Scientist: The target is [ribosomal protein bS18]-alanine N-acetyltransferase from Gammaproteobacteria.

Target sequence: MISFRTMTPADLPAVLAIEQHSHPSPWPLRGLEESLAAHRSVVMLDAQMTVLGFAFVQKILDEAHLLDIAIEPTRRGKGYGRQLMQHLLSEAMPADIAHWFLEVRASNSAAIALYSSLGFNEMGLRRNYYRDAQGSEDAVLMAYTV

Starting minibinder: SKKRKIKKKAKKQLKKYKRKAKKKFKEYYKEQGLKDDEDLEEDVDDFMKYLEELIDKLVDNGSDLDEIEDKLDQALVSAPYPPQ

Folding the sequences together gives this model.
Amino acid sequence: MISFRTMTPADLPAVLAIEQHSHPSPWPLRGLEESLAAHRSVVMLDAQMTVLGFAFVQKILDEAHLLDIAIEPTRRGKGYGRQLMQHLLSEAMPADIAHWFLEVRASNSAAIALYSSLGFNEMGLRRNYYRDAQGSEDAVLMAYTV
Amino acid sequence: SKKRKIKKKAKKQLKKYKRKAKKKFKEYYKEQGLKDDEDLEEDVDDFMKYLEELIDKLVDNGSDLDEIEDKLDQALVSAPYPPQ
């Protein structure tokens, strides 16, 4: 049984581990701590109450901006990313949200396909948005109207 | 007008946010092993452009200065961390 709840400080060690193993340029613990205090957050739990995914979302007026999302890498390929996104879009935000926005690495074709299947549309490109030691990568900007 | 005055007051804050953002971007670049060069300058400039646009949007939608500052503070928290 999958469940969702608001993130707490006790979740941060698990969230940090997922973040560090999920993204090429992981947010540091300090960034996760500050975001927990400043932004809306969700953890996704398995039947054993183990954190298997998380998200941070910023609300600006009637807009929701997906700031960070990840599923534990060893749990991927089981539809959990879709379930987390569906939870965010339908239940996790105030009913007055009219638009969702996100950025995704241009090379992340699996995530882009997931977002497209949920009704997000590509709205543009930010060149060299993501940077790491090996170079840079464009971000695809995507939006969804509720 | 009242909206123009609020925009002006909020935009006067941007110099402070630029200094804070640059500090956070430098720390993030160091943590990620990235060089502090033209890319860092570009990222800071892009963030500041975003903050200007955010101020305009908030004021045009009736936000007061306290709410604007709260949203700028929230944006600064995650500024160097790429949405992913």

All structures and binding effects here are computed, not measured.

The first candidate changes Q to Y at position 32, D to S at 39 and D to H at 43. Q32 grazes target S25 and P26, while both aspartates form salt bridges with target R131. What happens?

Colleague: The combination is predicted to weaken binding. Y32 hydrogen-bonds to the target's P26 backbone, and S39 and H43 still meet R131. Losing both charge pairs may be the cost, though no mutation is isolated.

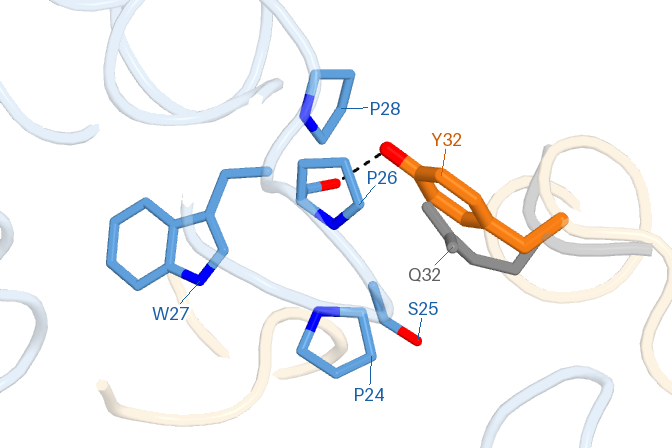
Q to Y at position 32 beside target P24 through P28, with the old side chain gray, the new orange and target residues blue. In every panel, a dashed line is a polar contact in that particular model; a bond that most other predictions lack is treated as absent in the text.

Scientist: What about A to S at position 75, where alanine brushes target Q58?

Colleague: That is expected to help, making this the best design so far. Binder S75 and Q74 both gain hydrogen bonds to Q58, so the small hydroxyl probably supplies a missing polar partner.

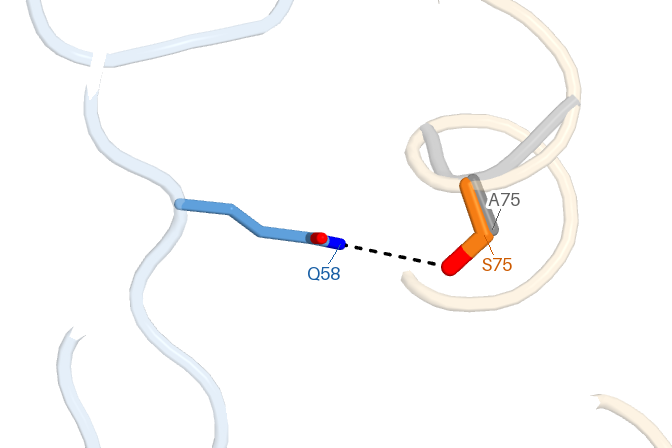
A to S at position 75, with target Q58.

Scientist: Next come Q to N at position 74, S to I at 78 and Y to A at 81. On the target, Q74 hydrogen-bonds to H39 and Q58, S78 skims W27, S35, H39 and L67, and Y81 rests against W27, P28 and G31.

Colleague: This is expected to be a far weaker binder. N74 meets target A38 but loses Q58, I78 reaches L67, and A81 keeps only W27. Removing the broad aromatic ring may contribute, but the effects are entangled.

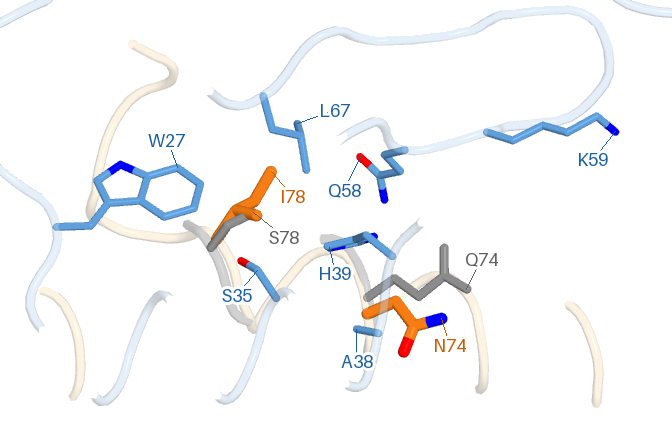
Q to N at position 74 and S to I at 78, near target A38, H39, Q58 and L67.

Scientist: And L to R at position 54? The leucine sits against target I60.

Colleague: It is expected to reduce affinity sharply. The binder can no longer be placed reliably, so its new contacts are unknown. A charge presumably suits this hydrophobic spot poorly.

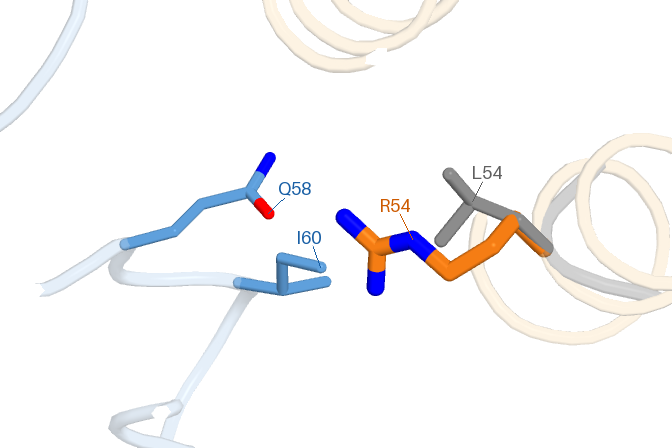
L to R at position 54, overlaid on the earlier design's pose, with target Q58 and I60.

Scientist: Binder Q84 touches target H23 and hydrogen-bonds to E19 and the backbones of S25, L67 and I69. What does Q to N at position 84 do?

Colleague: Predicted binding hardly changes. The shorter amide gives up those hydrogen bonds and makes one to H23, which may partly compensate.

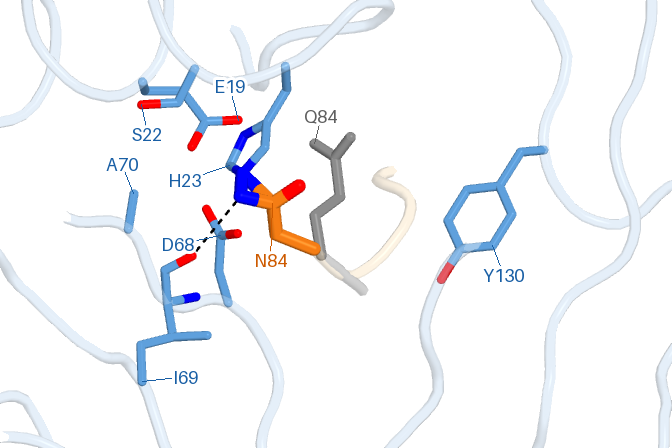
Q to N at position 84, near target E19, H23 and I69.

Scientist: How about D to W at position 43, replacing a salt bridge partner of target R131?

Colleague: That is expected to hurt. W43 lies against R131 without pairing charges, and the binder's tail loses contacts with target L67 and I69. Lost charge or added bulk could be responsible.

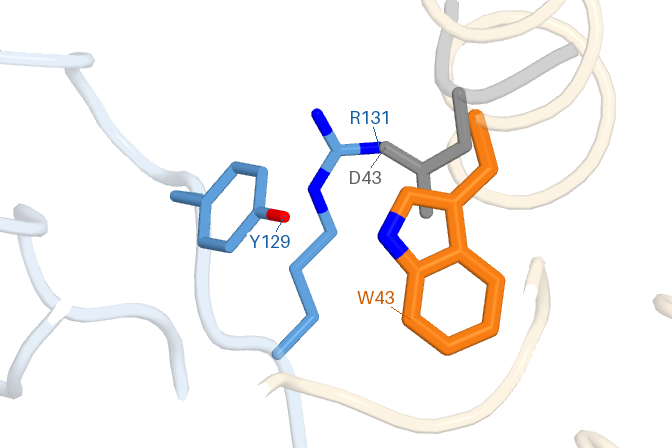
D to W at position 43, with target Y129 and R131.

Scientist: Another candidate has E to R at position 53, N to A at 61 and Y to R at 81. E53 has no lasting target contact, N61 touches target L61, and Y81 covers target W27, P28 and G31.

Colleague: Together they are predicted to weaken binding greatly. R53 stays unengaged and A61 keeps L61, but R81 retains only W27, and binder P82 loses its backbone hydrogen bond to that residue. Tyrosine loss is again a suspect, though not isolated.

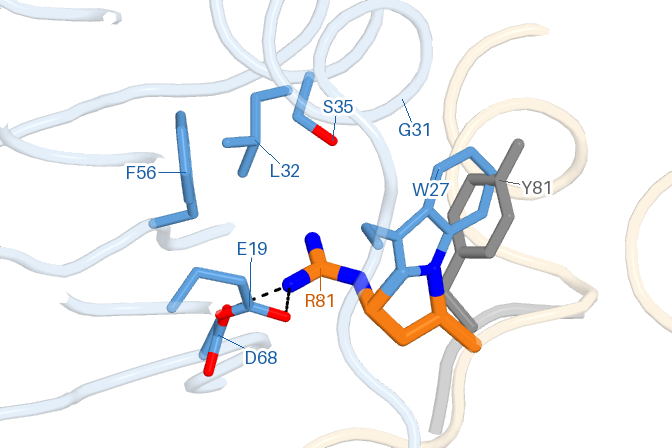
Y to R at position 81, near target W27, G31 and S35.

Scientist: What of E to K at position 27? The glutamate only grazes target R30.

Colleague: Expected affinity stays about level. K27 lies against R30, and the added contact may offset repulsion between their positive charges.

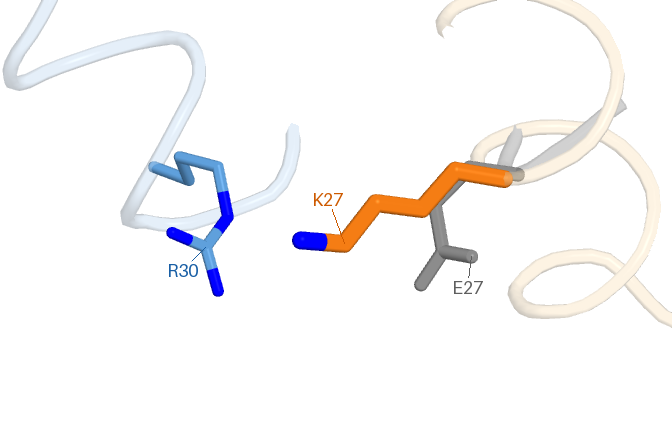
E to K at position 27, with target R30.

Scientist: Then K to I at position 57? The lysine leans on target L61 and forms a salt bridge with target E63.

Colleague: A weaker binder is expected. Isoleucine cannot pair with E63 and scarcely reaches L61, suggesting that both length and charge matter.

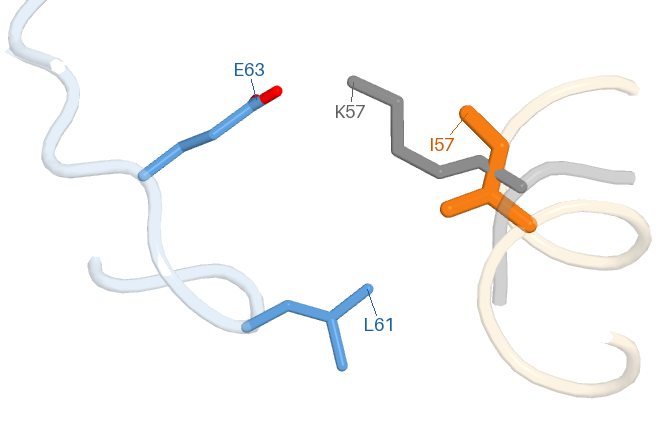
K to I at position 57, with target L61 and E63.

Scientist: Binder P82 touches target Y130, and its backbone hydrogen-bonds to target W27. How does P to Y at position 82 fare?

Colleague: It is predicted to leave binding much the same. Y82 keeps those contacts and adds target S25, Y129 and R131. Losses elsewhere, including binder E42's salt bridge with R131 and Q84's hydrogen bond to target E19, may cancel the gain.

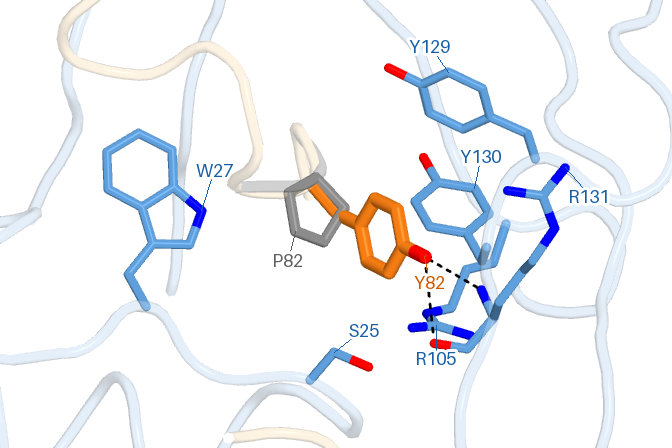
P to Y at position 82, near target S25, W27 and Y129 through R131.

Scientist: And P to S at position 83? This proline nestles against target L67, E103 and Y129, with a backbone hydrogen bond to Y130.

Colleague: The mutation is predicted to strengthen binding and joins S75 in the best design so far. S83 keeps L67 and E103, and its backbone now bonds to both Y129 and Y130. Replacing proline frees a backbone NH and relaxes the chain, which may allow this.

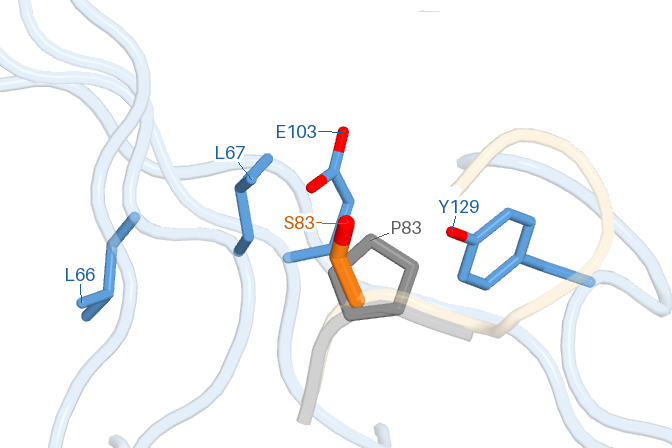
P to S at position 83, with target L66, L67, E103 and Y129.

Scientist: With serine making those contacts, what follows from S to A at position 83?

Colleague: Little change in affinity is expected, so serine stays. Alanine makes the same contacts, suggesting that the earlier gain comes from the backbone rather than the hydroxyl.

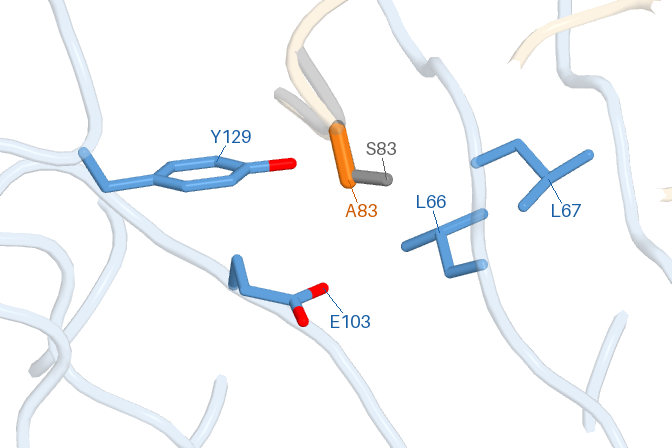
S to A at position 83, with target L66, L67, E103 and Y129.

Scientist: What about S to V at position 78, where serine now hydrogen-bonds to target H39?

Colleague: Binding is predicted to be similar. Valine trades that bond for nonpolar contact with target W27, apparently an even exchange.

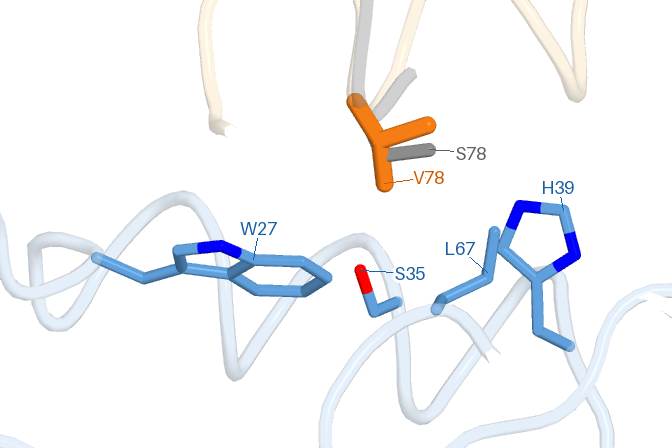
S to V at position 78, with target W27, S35, H39 and L67.

Scientist: Binder N61 rests on target L61. Does N to H at position 61 matter?

Colleague: It is expected neither to help nor to hurt. Histidine touches L61 too, and a leucine side chain probably gains little from either polar group.

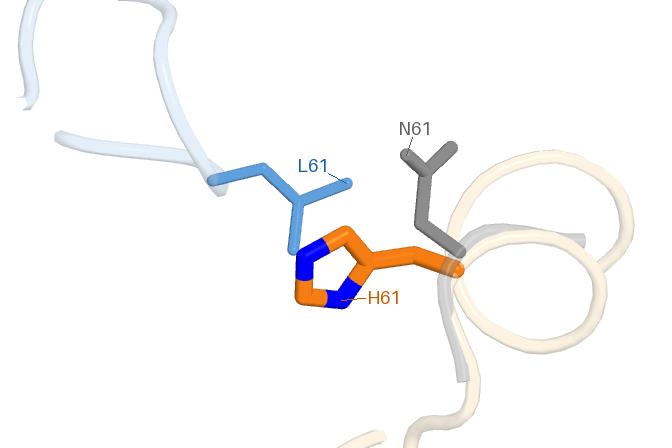
N to H at position 61, with target L61.

Scientist: And D to E at position 43, at the salt bridge with target R131?

Colleague: A comparable binder is expected. E43 only brushes R131, so that bridge seems dispensable. Unlike tryptophan or histidine, glutamate preserves the negative charge without a bulky ring, which may explain the tolerance.

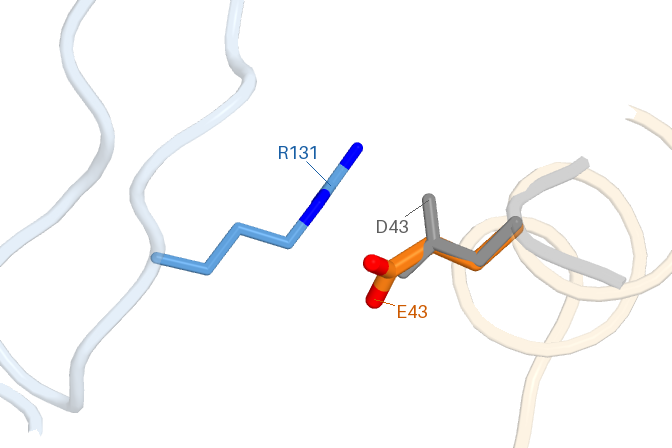
D to E at position 43, with target R131.

Scientist: Consider Y to W at position 29, K to D at 71 and Q to A at 74. Each old residue hydrogen-bonds to the target: Y29 to R131, K71 to the K59 backbone, and Q74 to Q58 and H39.

Colleague: The set is expected to enhance affinity and is kept. W29 lies against R131, D71 makes only glancing contact, and A74 retains the backbone bond to H39. Binder Y28 gains a hydrogen bond to the target's P26 backbone, and binder V77 reaches H39. Better packing may outweigh the lost hydrogen bonds, but no single mutation can be credited.

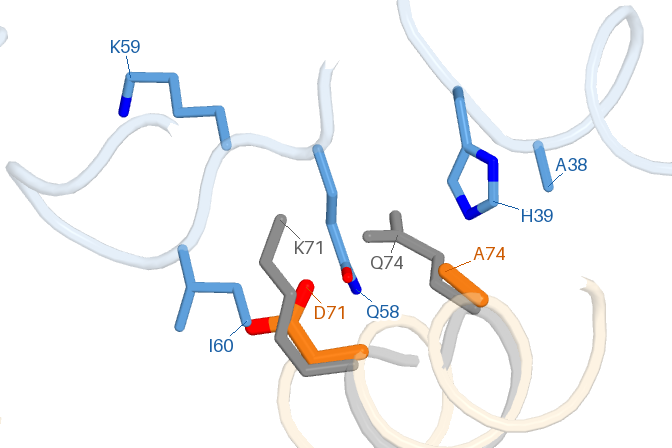
Q to A at position 74 and K to D at 71, near target H39, Q58 and K59.

Scientist: Which design is best overall?

Colleague: That one, carrying W29, D71, A74, S75 and S83. It is expected to be a far stronger binder than the start, and its interface is modelled with confidence.

Final sequence: SKKRKIKKKAKKQLKKYKRKAKKKFKEYWKEQGLKDDEDLEEDVDDFMKYLEELIDKLVDNGSDLDEIEDDLDASLVSAPYPSQ

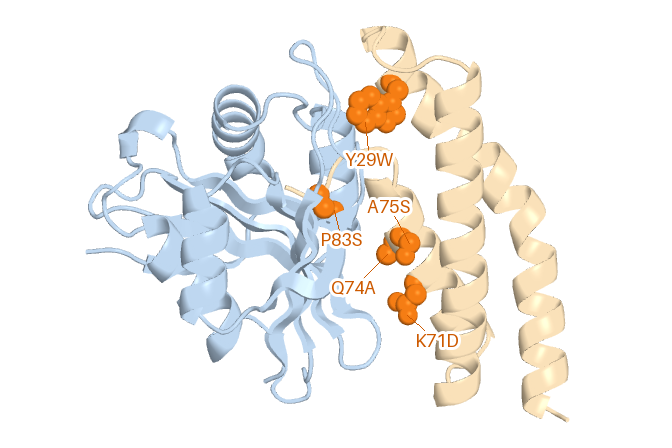
The final complex, with the target pale blue, the binder pale orange and side chains that differ from the start as orange spheres.

Scientist: What does this target want from a binder?

Colleague: The predictions favor hydrophobic L54 and L58 against target I60 and L61, a long positive side chain at 57 for target E63, and a small hydroxyl at 75 for target Q58. Around target R131, they favor acidic residues, with binder W29 alongside.

In the binder's tail, they appear to favor tyrosine at 81 over target W27 and P28, and serine or alanine rather than proline at 83, with positions 82 through 84 anchored by backbone hydrogen bonds. Binder positions 27, 61, 78, 82 and 84 tolerate the single mutations tried. The predictions argue against arginine at 54, isoleucine at 57 and tryptophan at 43 and, less certainly, against giving up Y81 or the acidic pair at 39 and 43.